# Antibody Fv replacements at the surface of ribosomal protein uS17

The binder, an antibody Fv, covered a largely basic surface of small ribosomal subunit protein uS17, formed by the N-terminal segment, a loop rich in arginine and lysine, and the adjoining strands.

Target sequence: MAEERNVRKVRVGKVVSDKMEKTVVVAVERKVPHALYNKPMVSTKRFKAHDENNECRIGDTVKIVETRPLSKDKCWRVVEILERQK

Starting design: VH: DVQLVESGGGLVQPGGSRKLSCAASGFTFKLFDMHWVRQAPEKGLEWVAYIVDDGVMKYYADTVKGRFTISRDNPKNTLFLQMTSLRSEDTAMYYCAREFYIPEHGAYVMDVWGAGTTVTVSS VL: DIQLTQSPASLAVSLGQRVTISCRASESVLLRGVNRFQWYQQKPGQPPKLLIYAASILQSGVPARFSGSGSGTDFSLNIHPVEEDDIAMYFCQQNLFNRWTFGGGTKLEIK

All structures and outcomes were computed predictions, with no affinity measurements behind them. Binder residues are marked HC (heavy chain) or LC (light chain) and numbered sequentially along each chain; unmarked residues belong to the target. Each mutant was built on and compared with the template, the best design up to that point.

1. HC p.Phe32Val/p.Asp53Leu and LC p.Arg32Ile replaced residues that, respectively, rested on Asn6, formed a salt bridge with Arg77 and hydrogen-bonded to the Lys72 backbone. The mutant ranked about level with the template and was not kept. HC Leu53 lay against Arg8, while the other new side chains only grazed the target. The lost contacts seemed dispensable, unless the new packing offset them.

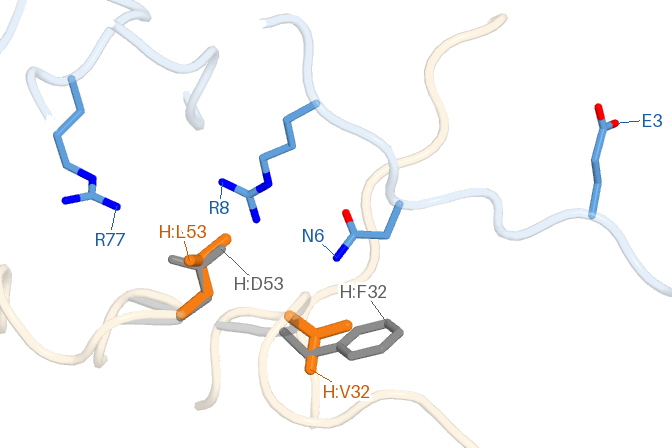
HC p.Asp53Leu/p.Phe32Val near Asn6, Arg8 and Arg77, with old side chains gray, new ones orange and target residues blue. Each close-up shows one of several predicted models, with close polar atoms joined by dashes; the discussion ignores those that don't recur across predictions.

2. HC p.Val56His/p.Phe100Asn changed the side chains lying against Glu52 and Arg5. This mutant scored below the template. Both new residues made only faint contact, suggesting that these polar groups gave up nonpolar packing without finding hydrogen bonds in return.

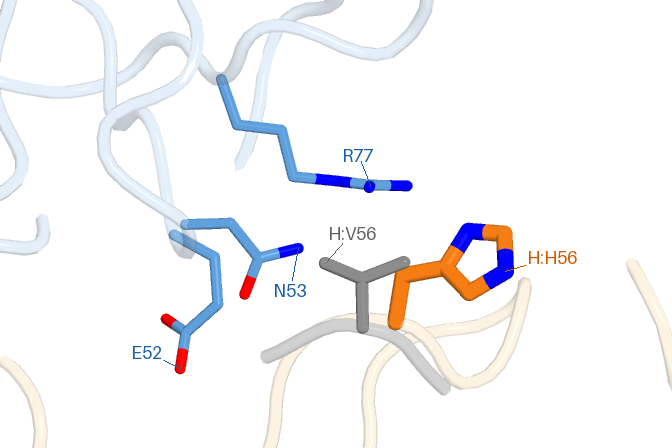
HC p.Val56His beside Glu52, Asn53 and Arg77.

3. HC p.Tyr50Ala removed a ring from Arg68, and LC p.Phe97Ile removed one spanning Pro69 to Lys72. The pair ranked far worse. HC Ala50 made no stable contact, and LC Ile97 reached only Leu70 and Ser71, losing a backbone hydrogen bond to Arg68. Neighbouring residues also lost contact with this loop, so poorer coverage was the likely cause.

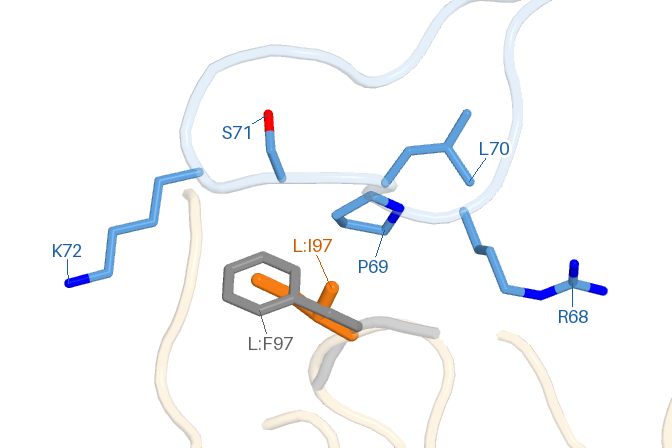
LC p.Phe97Ile with the loop from Arg68 to Lys72.

4. HC p.Leu31Val and LC p.Arg32Val/p.Phe97Leu altered residues contacting Asn6, the Lys72 backbone and the Arg68–Lys72 loop. Together they were expected to reduce affinity. The binder's backbone bonds to Asn6 and Arg68 survived, but the bond to Lys72 did not, and LC Leu97 missed Pro69 and Lys72. Leucine probably could not match the reach of the ring.

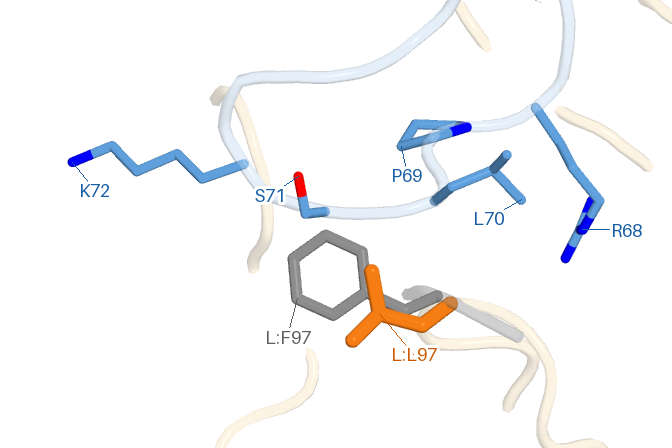
LC p.Phe97Leu alongside Arg68 through Lys72.

5. HC p.Phe32Met/p.Phe100Tyr changed the rings on Asn6 and Arg5, while LC p.Arg36Trp replaced a residue just brushing Pro69. The mutant ranked better and became the template. LC Trp36 settled against Pro69 and HC Tyr101 gained Val7, although both HC replacements lost packing. An indole suits proline, and removing a positive charge near a basic loop may have helped, but neither effect was isolated.

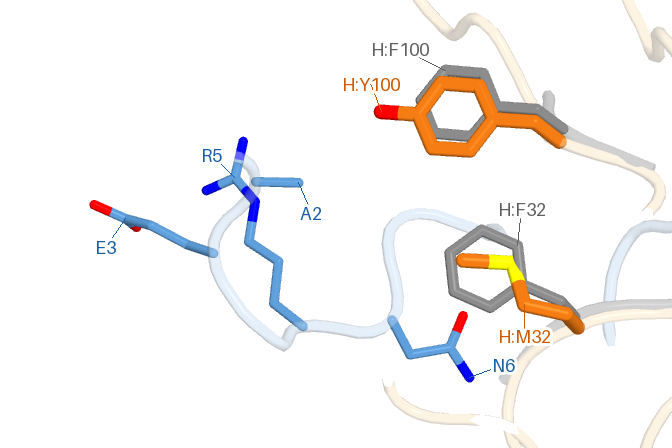
HC p.Phe100Tyr/p.Phe32Met near Ala2, Glu3, Arg5 and Asn6.

6. HC p.Asp33Asn/p.Val52Tyr/p.Tyr108Arg and LC p.Phe97Trp affected a salt bridge to Arg8 and packing against Arg77 and the Thr67–Lys72 loop. The result scored far below the template. No reliable binding arrangement emerged, so contacts could not explain it, although added positive charge and bulk were plausible causes.

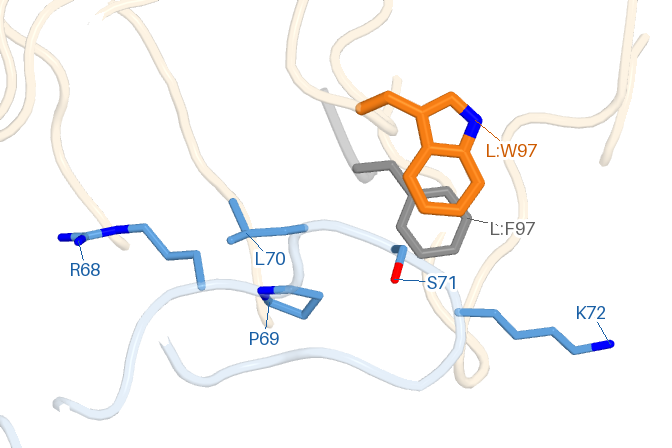
LC p.Phe97Trp with Arg68 through Lys72.

7. HC p.Leu31Asp/p.Tyr100Pro changed residues skimming the N-terminal segment, and LC p.Arg32Phe/p.Asn95Val changed hydrogen-bond partners of Lys72 and Arg68. The combination ranked worse. Contacts formed with the N-terminal segment, and LC Phe32 met Pro69, Lys72 and Cys75. However, LC positions 95 and 97 lost their backbone bonds to Arg68, which may have outweighed those gains.

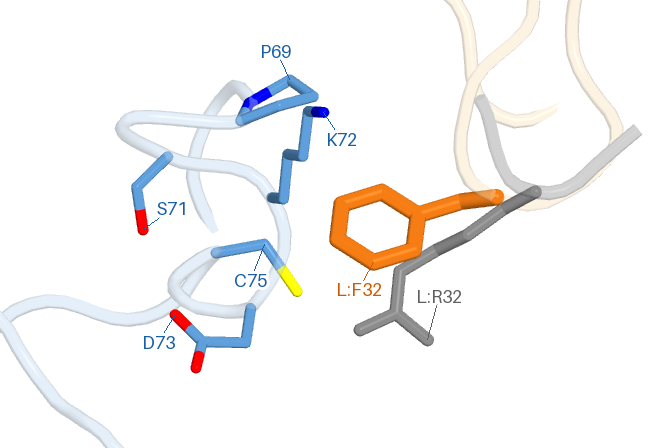
LC p.Arg32Phe near Pro69, Lys72 and Cys75.

8. HC p.Asp54Asn/p.Tyr101Pro/p.Pro103Tyr and LC p.Phe97Pro replaced a salt-bridge partner of Arg77 and residues covering Val7, Arg8 and the Arg68–Lys72 loop. A large reduction in affinity was predicted. HC Tyr103 made broad new contact, but HC Asn54 hardly reached Arg77, and LC Pro97 lost Arg68 and Lys72. The missing charge pair and ring probably mattered most.

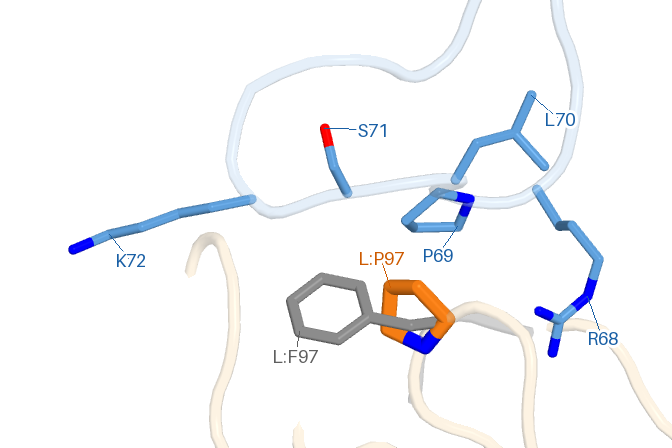
LC p.Phe97Pro beside the Arg68–Lys72 loop.

9. HC p.Val56Lys/p.Tyr108Glu and LC p.Asn95Trp altered packing against Glu52, Thr67 and Arg68, along with a residue hydrogen-bonded to Arg68. This mutant ranked far worse and could not be placed on the target with confidence. Losing one ring and crowding in another near Arg68 was a possible reason.

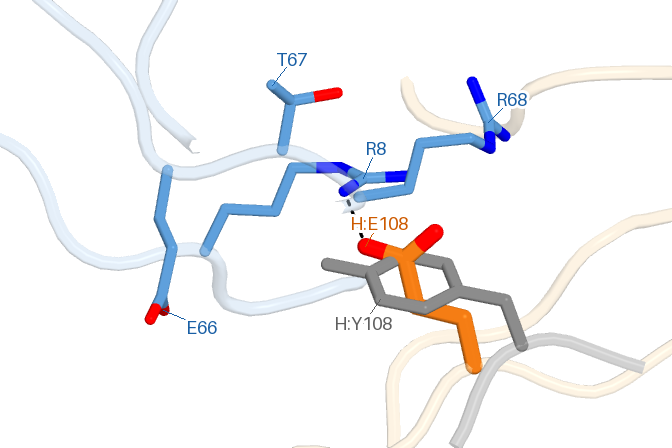
HC p.Tyr108Glu with Arg8, Glu66, Thr67 and Arg68.

10. HC p.Asp33Ser/p.Tyr59Ala/p.Glu99Lys replaced the acids paired with Arg8 and Arg68, and a tyrosine lightly touching His50 and Leu70. It scored far below the template. The modelled complex was uncertain, but removing one negative charge and reversing another probably disfavored binding to these arginines.

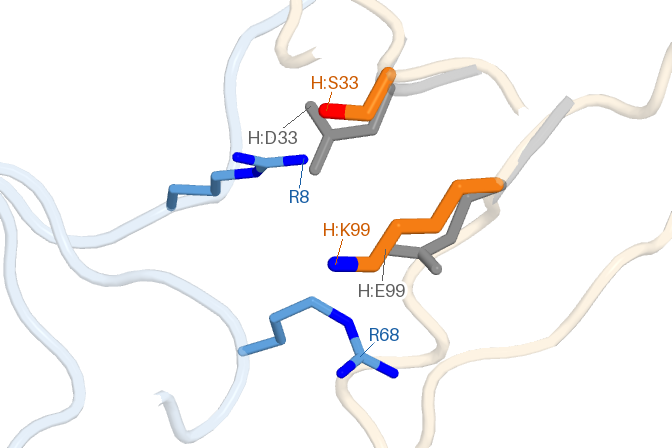
HC p.Glu99Lys/p.Asp33Ser, overlaid on the template's pose, with Arg8 and Arg68.

11. HC p.Tyr59Arg changed that same tyrosine, and LC p.Asn95Asp changed a residue whose backbone bonded to Arg68. The pair was expected to enhance affinity and was carried forward. HC Arg59 formed a salt bridge with Glu52 and a hydrogen bond with His50, while LC Asp95 kept its backbone bond and added a salt bridge to Arg68. Matching local charges apparently outweighed contacts lost elsewhere.

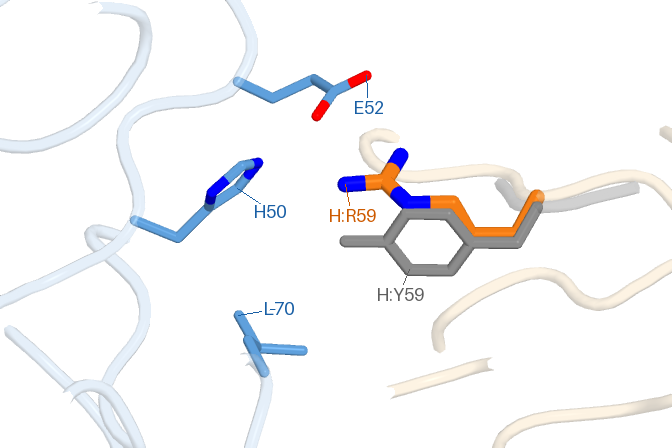
HC p.Tyr59Arg near His50, Glu52 and Leu70.

12. HC p.Asp53Trp/p.Met57Phe/p.Tyr108Asp replaced an acid paired with Arg77, a methionine contacting His50, Glu52, Leu70 and Arg77, and the tyrosine bonded to the Thr67 and Arg68 backbone. The mutant ranked worse. HC Trp53 made little contact, and HC Phe57 kept only His50 and Leu70. HC Asp108 paired with Arg8, but HC Asp33 lost that bridge, so there was probably little compensation for the missing tyrosine.

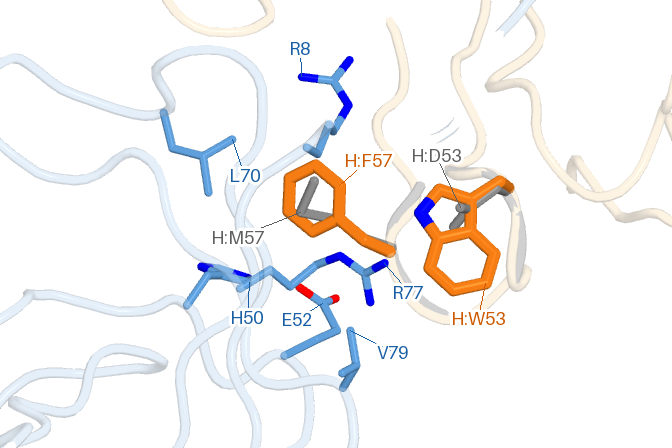
HC p.Met57Phe/p.Asp53Trp with His50, Glu52, Leu70 and Arg77.

13. HC p.Val52Tyr/p.Asp54Gln changed residues that packed and paired with Arg77, and LC p.Arg32Trp changed the partner of the Lys72 backbone. The mutant scored far below the template. HC Tyr52 stayed on Arg77 and LC Trp32 covered Pro69, Lys72 and Cys75, but HC Gln54 disengaged and HC Met57 lost most of its packing. Arg77 took new partners, suggesting an unfavorable rearrangement.

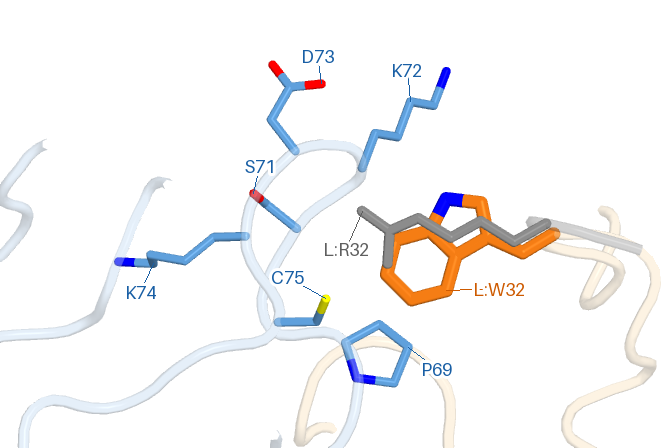
LC p.Arg32Trp beside Pro69, Lys72 and Cys75.

14. HC p.Tyr100Glu/p.Tyr108Arg and LC p.Leu31Arg/p.Asp95Glu altered a glancing contact with Glu4 and Arg5 and closer ones along Thr67–Pro69, including a salt bridge. They were expected to reduce affinity greatly. No dependable pose was found; repulsion between the new arginines and the basic loop was one possibility.

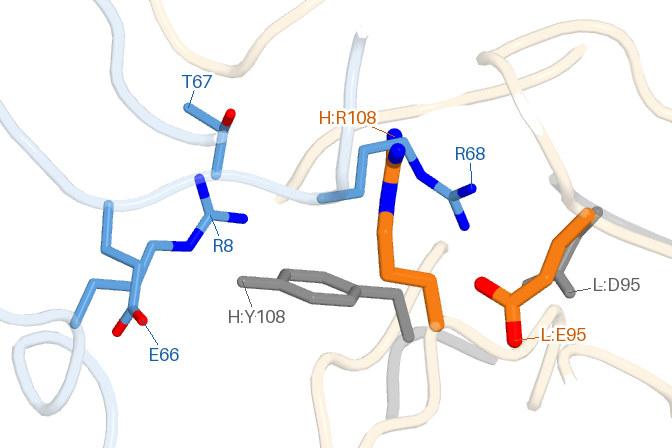
HC p.Tyr108Arg and LC p.Asp95Glu, overlaid on the template's pose, with Arg8, Thr67 and Arg68.

15. HC p.Asp53Leu/p.Asp54His/p.Arg59Lys and LC p.Arg32Gly replaced the acids at Arg77 and the arginines bonded to His50, Glu52 and Lys72. This set ranked far worse. None of the new residues kept those bonds, although HC Asp33 picked up Arg77. Since mutant 1 had tolerated changes at HC 53 and LC 32, the losses at HC 54 and HC 59 were the likelier causes.

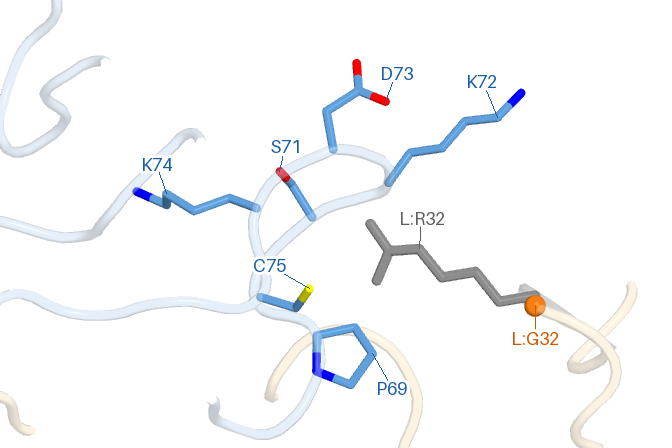
LC p.Arg32Gly near Pro69 and Ser71 through Cys75.

16. HC p.Met32Phe/p.Tyr108Thr restored the original ring at a position lacking stable contact and shortened the side chain on Thr67 and Arg68. The mutant scored below the template. HC Phe32 only grazed Arg5, and HC Thr108 hydrogen-bonded to Arg68 without the former packing. A small hydroxyl side chain seemed a poor substitute for tyrosine.

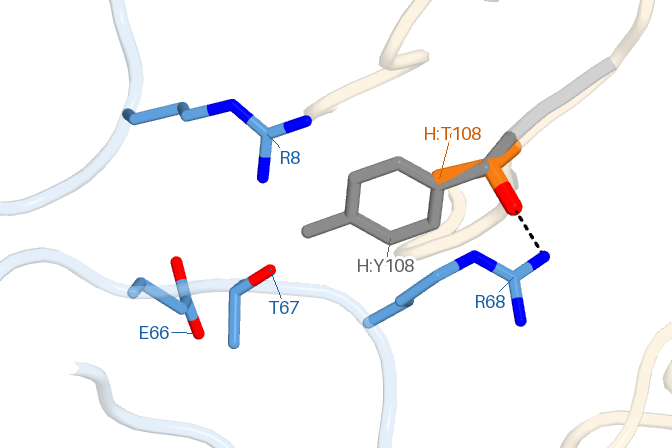
HC p.Tyr108Thr with Arg8, Glu66, Thr67 and Arg68.

17. HC p.Phe27Ile/p.Leu31Glu/p.Asp53Pro changed a residue without stable contact, one resting on Arg5 and one paired with Arg77; LC p.Asn98Leu changed one skimming Arg68–Leu70. The mutant scored above the template and replaced it. HC Glu31 formed a salt bridge with Arg5 and bonded to the Asn6 backbone, and LC Leu98 lay against Arg68 and Leu70. HC Ile27 and HC Pro53 made little contact, but HC Gly26 and HC Thr28 gained main-chain hydrogen bonds with Glu4. These additions probably outweighed the lost bridge to Arg77.

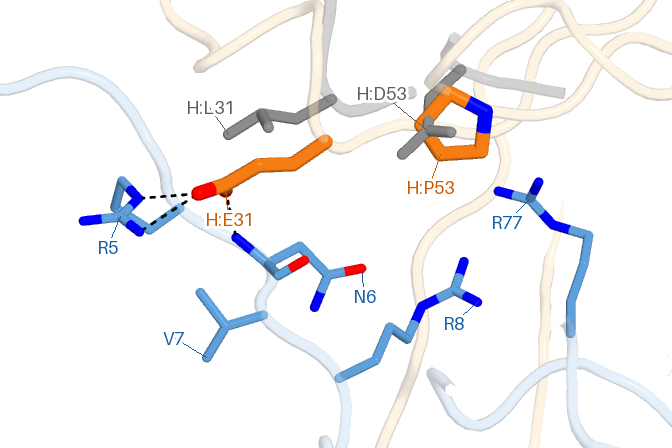
HC p.Leu31Glu/p.Asp53Pro near Arg5, Asn6, Arg8 and Arg77.

Mutant 17 was the best design overall, ranking far better than the start with a confidently predicted interface. It carried HC p.Phe27Ile/p.Leu31Glu/p.Phe32Met/p.Asp53Pro/p.Tyr59Arg/p.Phe100Tyr and LC p.Arg36Trp/p.Asn95Asp/p.Asn98Leu.

Final design: VH: DVQLVESGGGLVQPGGSRKLSCAASGITFKEMDMHWVRQAPEKGLEWVAYIVPDGVMKRYADTVKGRFTISRDNPKNTLFLQMTSLRSEDTAMYYCAREYYIPEHGAYVMDVWGAGTTVTVSS VL: DIQLTQSPASLAVSLGQRVTISCRASESVLLRGVNWFQWYQQKPGQPPKLLIYAASILQSGVPARFSGSGSGTDFSLNIHPVEEDDIAMYFCQQDLFLRWTFGGGTKLEIK

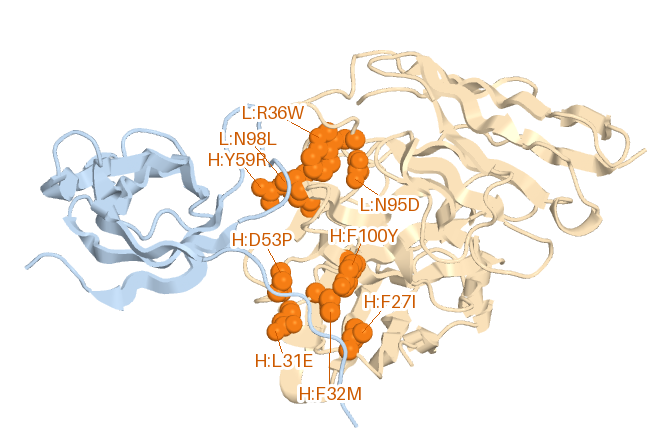
The final complex, with the target pale blue, the binder pale orange and side chains that differ from the start as orange spheres.

Because replacements always came in groups, preferences at single positions remained inferences. The predictions favored acids facing the target's arginines: HC Glu31 at Arg5, HC Asp33 at Arg8, HC Asp54 at Arg77, and HC Glu99 and LC Asp95 at Arg68. A positive side chain suited HC 59, opposite Glu52. Along the Thr67–Lys72 loop, they favored aromatic rings at HC Tyr108, LC Phe97 and LC Trp36, supported by nonpolar HC Met57 and LC Leu98. The acid at HC 53 appeared dispensable, whereas every mutant that replaced HC Asp54, HC Tyr108 or LC Phe97 ranked lower. The predictions also disfavored new positive charge beside Arg68, and extra packing gained at the expense of these central contacts.